The target was a peptidase A2 domain-containing protein from unclassified Candidatus Altiarchaeales.

Target sequence: MSEAKMEFDYIDNVPIIRATVTNKDKEMSIYFFVDSGADITMIPISAAKRLGFTKWDNKLLFAEGVGGGKIPYFIRKVNISVGNKKFESEIACALSDDVPFLFGRKSFNGTICFNEKRKKIIFNE

Starting minibinder sequence: NKEDYKYELEILLRYKGEDGKEEEAYLKHYFDSKKDMKEFKEEYKEILKGQDVDIEFKEKKLQ

Predicted starting complex, target first:
């Protein structure tokens, strides 16, 4: 069975991937830090607005941020494209620009491997 | 200067956590102009309209 995996070199020695995030007719190319400690993918409010999210009528949620502070956010569904893989994902749209772009574990239904020796991130379905 | 922010908006949100205790979220946003800061402040109020959260703002000129 041929492996249908994707490999990405680290950027500046950090596990960063370039992904395309799409909502309807809006899209962004985003560099995400791939964070095994993050459940849900997160983007700042400025990015959410560029993706066309302007109505926030669902329940406000709060997450623990870096440094222990609380980050308010709303959940939205987007399409994410990484390399040749495309998938639908729920993401956290933070009501803050003081948050990084994080790619969380729940966005990819498969394995994500960090090879620190080779400085590569490997996605395998 | 790409670090040339002139205004800061501090936002304090007070809400009830899942255990019923009062919790706070503290956020800062930076702006090149007072107009952009005021517009963001009004947008933020509108976004949180109807949510069970109290909001306090503090505007600060940095230079």
């Amino acid at each position: 069975m041929s492996e249908a995996k994707m490999e990405f070199d680290y950027i500046d020695n950090v596990p960063i991937i370039r992904a395309t995030v799409t909502n309807k007719d809006k899209e962004m190319s985003i560099y995400f830090f791939v964070d095994s400690g993050a459940d849900i993918t997160m983007i700042p409010i400025s990015a959410a607005k560029r993706l066309g999210f302007t109505k926030w009528d669902n329940k406000l949620l709060f997450a623990e941020g870096v440094g222990g502070g609380k980050i308010p956010y709303f959940i939205r569904k987007v399409n994410i494209s990484v390399g040749n893989k495309k998938f639908e994902s729920e993401i956290a749209c933070a009501l803050s620009d003081d948050v990084p772009f994080l790619f969380g574990r729940k966005s990819f239904n498969g394995t994500i491997c960090f090879n620190e020796k080779r400085k590569k991130i490997i996605f395998n379905e | 200067n790409k670090e040339d922010y002139k205004y800061e908006l501090e936002i304090l949100l007070r809400y009830k956590g899942e255990d019923g205790k009062e919790e706070e979220a503290y956020l800062k946003h930076y702006f090149d102009s007072k107009k952009d800061m005021k517009e963001f402040k009004e947008e933020y109020k509108e976004i949180l309209k109807g949510q069970d959260v109290d909001i306090e703002f503090k505007e600060k000129k940095l230079q």

Every structure and every effect on binding described here was predicted computationally, not measured.

## Mutant 1: Y15V, H29R, E43D

In the starting binder, Tyr15 on the first strand lay against target Phe62, His29 on the second strand met target Ser96 and Asp97, and helical Glu43 formed a salt bridge with target Lys49. Replacing all three was computed to be strongly unfavorable.

Val15 still reached Phe62, Arg29 paired with Asp97 but left Ser96, and Asp43 kept the salt bridge without Glu43's packing. Poorer packing may have outweighed the added charge pair, though no single substitution could be blamed.

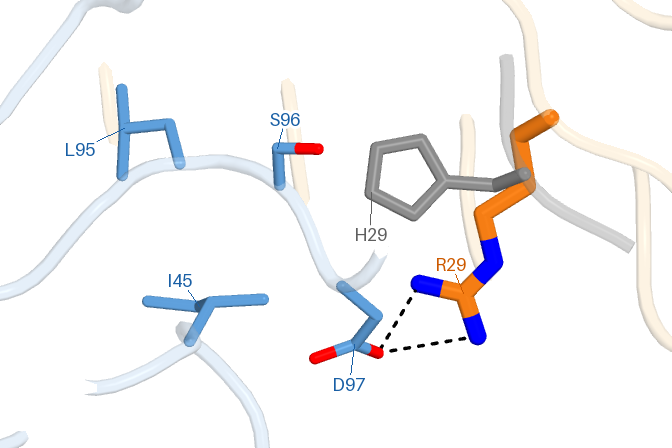
H29R beside target Ile45, Leu95, Ser96 and Asp97, with the old side chain gray, the new one orange and target residues blue. Only one of the repeated predictions is pictured each time, with dashes for its possible hydrogen bonds; the text goes by what most predictions agree on, which may be fewer bonds.

## Mutant 2: D19K

This substitution reversed the charge of Asp19, a binder loop residue with no persistent target contact. The modelled interface was essentially unchanged, and the starting design remained the current lead. Lys19 found no partner either, which probably explained the indifference to charge.

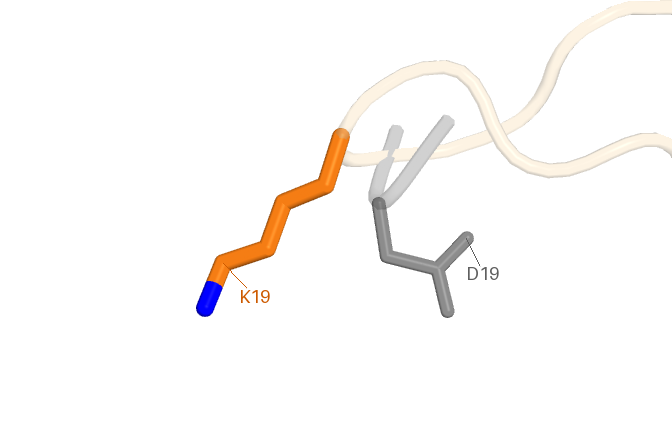
D19K, with no target residue near enough to be shown.

## Mutant 3: E24T

Glu24, on the binder's second strand, only grazed target Lys70. Threonine in its place was computed to be neutral and was not kept. Thr24 was just as peripheral, and threonine's general preference for strands brought no evident benefit.

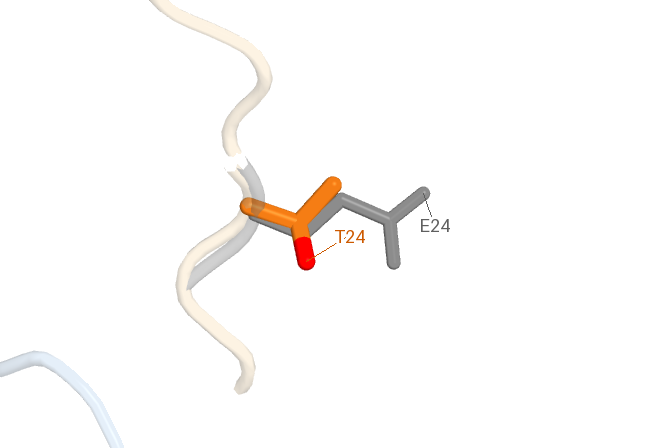
E24T, with no target residue within drawing range.

## Mutant 4: E43V

The binder's Glu43, which both rested against target Lys49 and paired with its charge, became valine. The modelled interface deteriorated sharply.

Val43 had no lasting contact with the target, and a new contact between binder Val53 and target Leu60 did not compensate. Short, uncharged valine presumably lacked both the reach and the charge to engage the lysine.

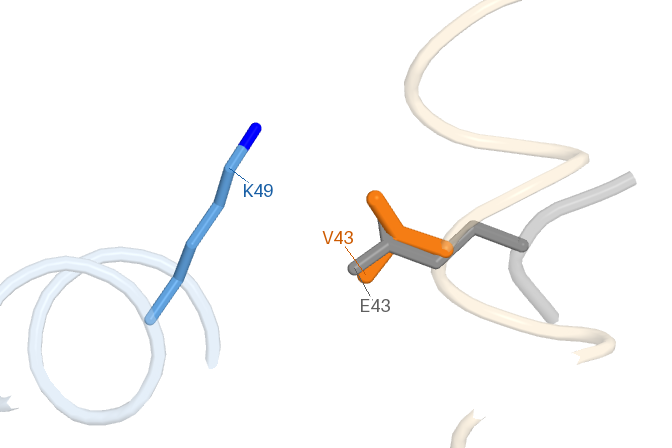
E43V and target Lys49.

## Mutant 5: H29F

Phenylalanine replaced the binder's His29, the strand residue next to target Ser96 and Asp97. The modelled interface improved, and this mutant became the current lead.

Phe29 lay against Ser96, which binder Leu27 now also touched, while the contact with Asp97 and that between binder Ile47 and target Phe74 dropped away. A slightly larger, nonpolar ring may have fitted this site better, without the cost of burying histidine's polar nitrogens.

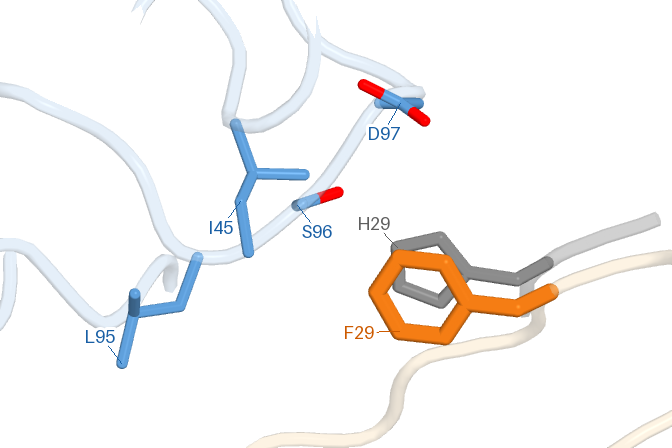
H29F among target Ile45, Leu95, Ser96 and Asp97.

## Mutant 6: Y15D

With Phe29 carried forward, aspartate replaced binder Tyr15, whose side chain leaned on target Phe62. This was expected to hurt binding badly. The binder could no longer be placed reliably on the target, so new contacts could not be read. A small carboxylate was probably a poor substitute for an aromatic ring beside a hydrophobic partner.

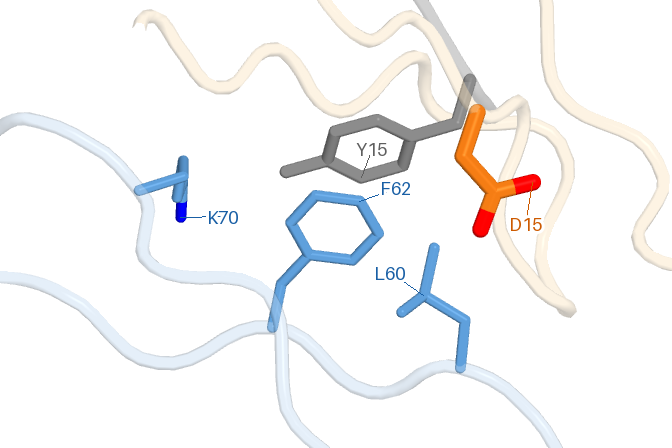
Y15D near target Leu60, Phe62 and Lys70.

## Mutant 7: F29A

Binder Phe29, in contact with target Ser96, was cut back to alanine. The change was computed to be highly unfavorable and left no dependable binding arrangement. Together with the histidine comparison, this suggested that the position needed nonpolar bulk, which a methyl group could not supply.

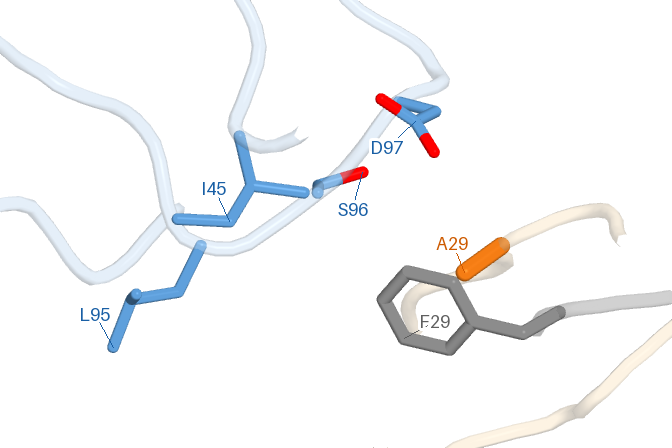
F29A with target Ile45, Leu95, Ser96 and Asp97.

## Mutant 8: L27R

Leu27 on the binder's second strand sat against target Pro72 and Ser96. With arginine there, the modelled interface deteriorated greatly.

Arg27 formed a salt bridge with target Asp98, but the binder moved. Its Tyr44 lost a hydrogen bond to the backbone of target Leu95, and its Val53 left target Phe62. Accommodating a long, charged side chain at a nonpolar packing site apparently cost more than the ion pair returned.

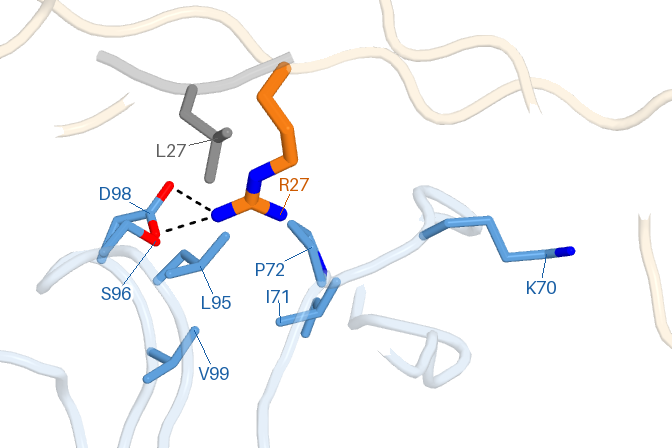
L27R amid target residues including Pro72, Leu95, Ser96 and Asp98.

## Mutant 9: E43K, I47L, L48V

Three residues of the binder's helix changed: Glu43, paired with target Lys49; Ile47, against target Trp56 and Leu95; and Leu48, against target Leu60. The set was expected to hurt severely, and no trustworthy complex emerged.

Lys43 may have repelled Lys49, and the reshaped aliphatic side chains may have fitted less well. Since losing Glu43 alone had already been costly, the other two substitutions could not be judged.

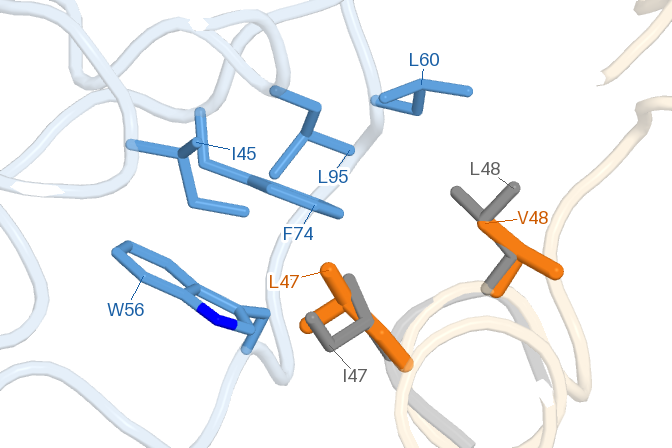
I47L and L48V, overlaid on the earlier design's pose, with target Ile45, Trp56, Leu60, Phe74 and Leu95.

## Mutant 10: E24P

Proline was introduced at binder Glu24, the strand residue that brushed target Lys70. The substitution was computed to be unfavorable.

Pro24 remained marginal to the interface. Binder Glu22 and Glu23 gained polar contacts with Lys70, and binder Tyr15 hydrogen-bonded to the backbone of target Leu60, but binder Leu27 and Val53 parted from target Ser96 and Phe62, respectively. Because threonine had been tolerated, the likely cause was distortion of the strand by proline, which restricts the backbone and lacks an amide hydrogen.

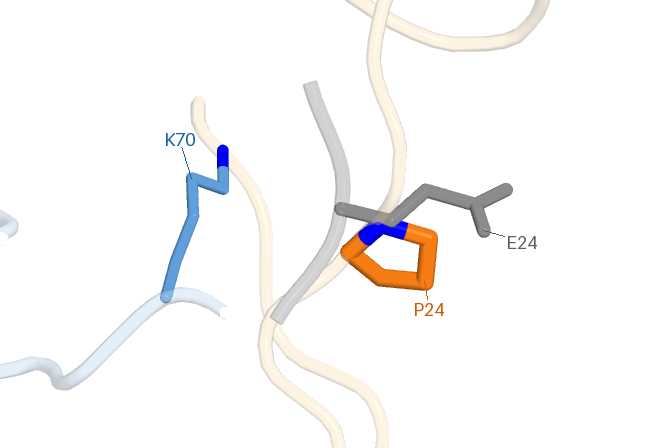
E24P next to target Lys70.

## Mutant 11: L13Q, L27I, F40M

Binder Leu13, on the first strand, touched target Phe62 and Pro72; binder Leu27 met target Pro72 and Ser96; and Phe40 in the binder's helix skimmed target Ile45 and Lys49. After all three were changed, the modelled interface deteriorated drastically, leaving the binder's placement uncertain.

Polar glutamine between two nonpolar rings was a plausible culprit, although its effect was not separated from the others.

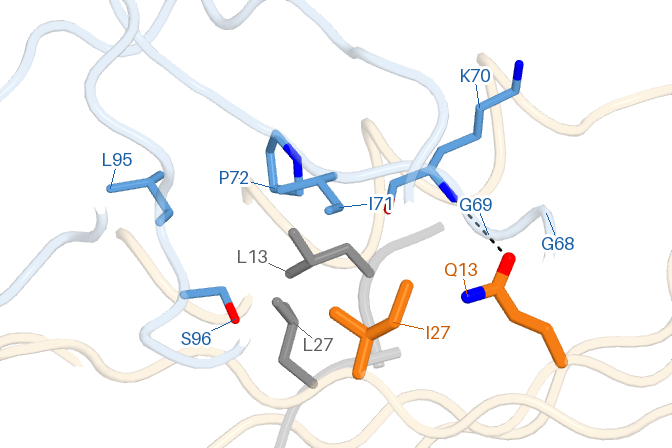
L27I and L13Q with target residues including Lys70, Ile71, Pro72, Leu95 and Ser96.

## Mutant 12: E18Q

Glu18, in a binder loop without a regular target partner, was exchanged for its neutral amide counterpart. This was expected neither to help nor to hurt, and it was not carried forward. Gln18 was equally unengaged, so charge seemed to matter little in this loop.

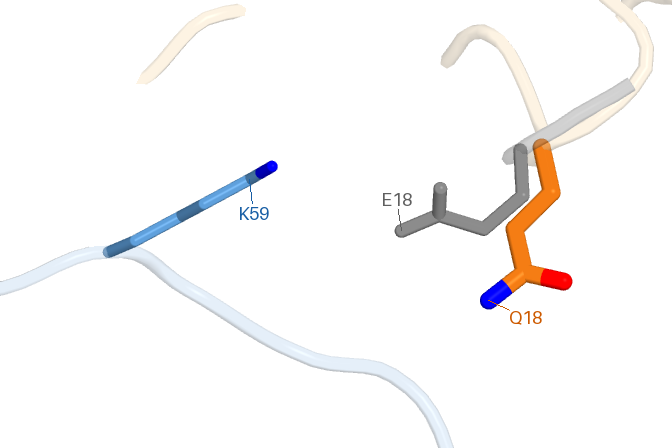
E18Q and target Lys59.

## Mutant 13: E18N, Y44H, Q51M

Two hydrogen-bonding binder residues changed along with the unengaged Glu18. Helical Tyr44 lay on target Leu95 and bonded to its backbone, while loop residue Gln51 bonded to the backbone of target Asn58 and Leu60 and nestled against target Leu60 and Phe74. The combination was computed to be very unfavorable, with no credible docking geometry.

Methionine's side chain cannot reproduce glutamine's hydrogen bonds, and histidine has less reach than tyrosine. Either could have removed an anchor to the target's main chain.

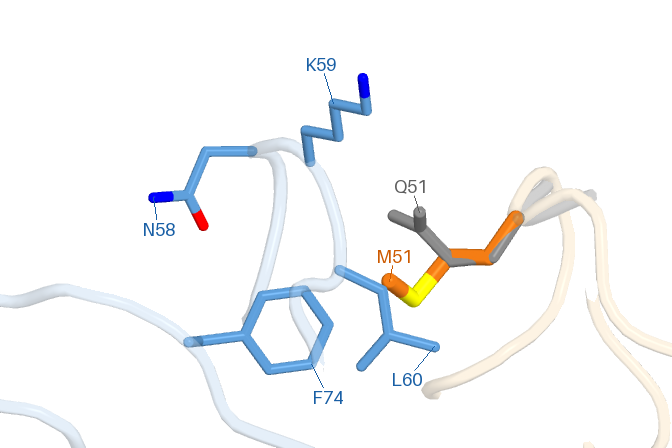
Q51M, superimposed on the earlier design's pose, with target Asn58, Lys59, Leu60 and Phe74.

## Mutant 14: Y15M, E24A, L27M

Methionines replaced binder Tyr15, on target Phe62, and binder Leu27, on target Pro72 and Ser96, while alanine replaced binder Glu24 near target Lys70. The modelled interface deteriorated.

All three kept their predecessors' partners. Binder Ala25 traded Phe62 for Pro72, binder Val53 also left Phe62, and binder Phe29 reached target Ile45. These contacts did not clearly explain the result, though ordering two flexible methionines may have carried a cost.

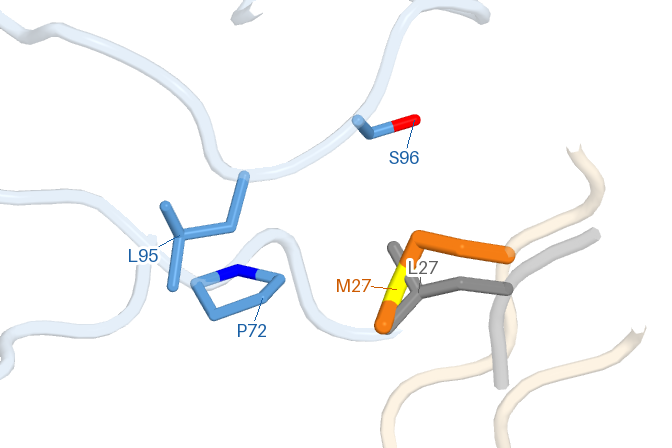
L27M beside target Pro72, Leu95 and Ser96.

## Mutant 15: L13F, Y15K, Q51N

This mutant altered binder Leu13, against target Phe62 and Pro72; binder Tyr15, also against Phe62; and binder Gln51, bonded to the backbone of target Asn58 and Leu60. Together the substitutions were expected to hurt a great deal.

Phe13 spread onto target Leu60 and Leu95, and Lys15 stayed on Phe62 while bonding to the Leu60 backbone. However, Asn51 lost glutamine's hydrogen bonds, and binder Phe29 and Ile47 came off target Ser96 and Leu95, respectively. Asparagine was probably too short, and the bulkier Phe13 may have displaced its neighbors.

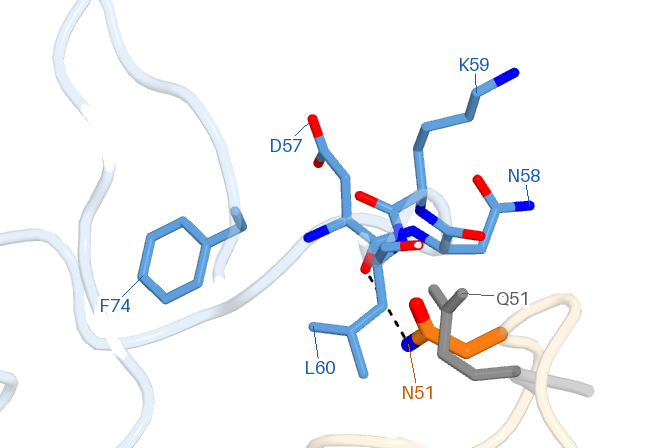
Q51N with target Asp57, Asn58, Lys59, Leu60 and Phe74.

## Mutant 16: L13I, L27D, Y44L

The binder's Leu13 and Leu27, which shared target Pro72, were substituted along with its Tyr44, the hydrogen-bond partner of target Leu95. The computed effect was strongly unfavorable, and the binding mode could not be resolved.

Asp27 would have put a charge at a nonpolar site, and Leu44 had no hydroxyl to offer the target backbone. Both were plausible causes, and the role of Ile13 could not be separated.

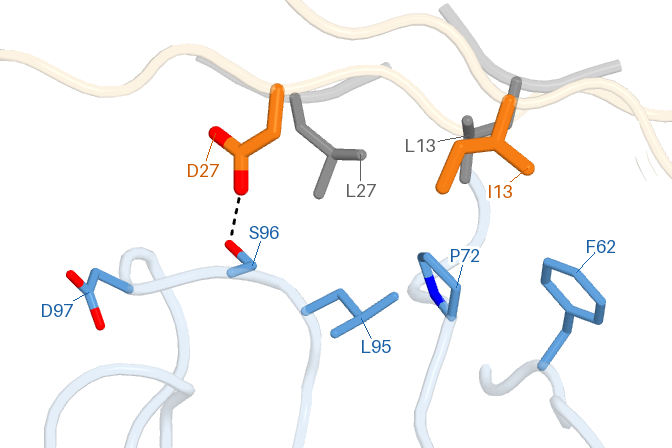
L27D and L13I near target Phe62, Pro72, Leu95, Ser96 and Asp97.

## Mutant 17: L13I, E23D, L27V

Three binder strand residues changed: Leu13, on target Phe62 and Pro72; Glu23, only lightly touching target Lys70 in the current lead; and Leu27, on target Pro72 and Ser96. This set was computed to be favorable, and the mutant became the current lead.

Ile13 and Val27 retained the leucines' partners, Asp23 formed a salt bridge with Lys70, and binder Phe29 gained target Ile45, although binder Val53 left Phe62. The β-branched residues may have steadied the strands while preserving a nonpolar face, and the ion pair may have contributed. The gain could only be assigned to the three together.

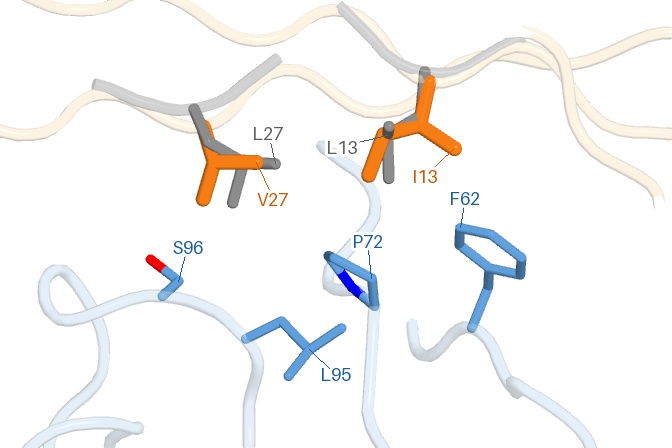
L27V and L13I near target Phe62, Pro72, Leu95 and Ser96.

## Mutant 18: Y15I, K28R, E43D

In the updated lead, binder Tyr15 rested on target Phe62, binder Lys28 on the second strand grazed target Asp98, and binder Glu43 paired with target Lys49. When they were replaced, the modelled interface deteriorated steeply, so the current lead stood.

Ile15 still touched Phe62, but neither Arg28 nor Asp43 held a target contact. The lost salt bridge and the missing aromatic ring were the likeliest causes.

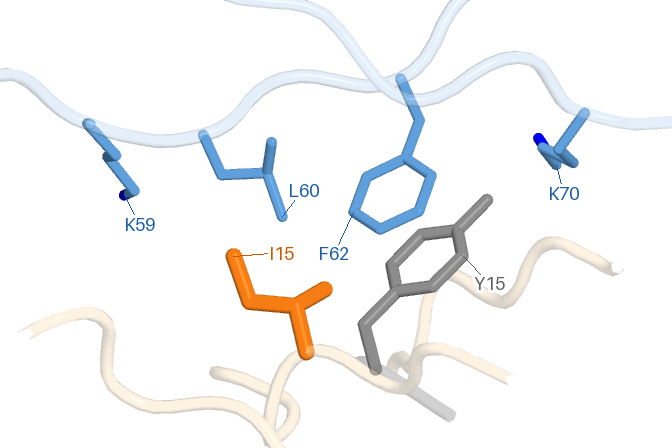
Y15I with target Lys59, Leu60, Phe62 and Lys70.

## The final design

Mutant 17 was the best design overall, carrying L13I, E23D, L27V and H29F. Its interface was predicted with confidence and computed to be far more favorable than the starting one.

Final sequence: NKEDYKYELEILIRYKGEDGKEDEAYVKFYFDSKKDMKEFKEEYKEILKGQDVDIEFKEKKLQ

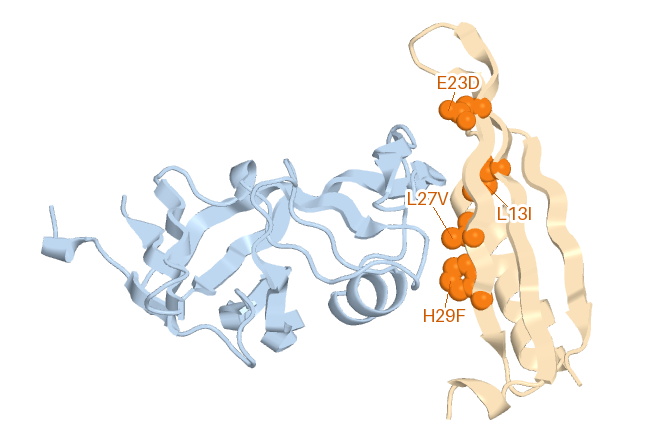
The final complex, with the target pale blue, the binder pale orange and side chains that differ from the start as orange spheres.

## What this target wanted from a binder

The predictions favored a nonpolar strand face over target Phe62 and Pro72, supplied by binder Ile13, Tyr15, Ala25 and Val27. Every mutant lacking Tyr15 fared worse, although only aspartate was tested there alone. At binder position 29, they favored a hydrophobic aromatic ring against target Ile45, Ser96 and Asp97.

On the binder's helix and the following loop, the preferred design kept aliphatic Ile47 and Leu48 against target Trp56, Leu95 and Leu60, with binder Tyr44 and Gln51 long enough to hydrogen-bond to the target backbone. These four were only changed in combinations, so their individual weights remained uncertain. Acidic binder residues met the target's lysines: Asp23 at Lys70 and, with firmer support, Glu43 at Lys49.

The predictions disfavored charge at binder positions 15 and 27, a small side chain at 29, loss of glutamate at 43 and proline at 24, while the single substitutions at loop positions 18 and 19 made little difference. A new salt bridge did not rescue mutants that gave up existing packing or backbone hydrogen bonds.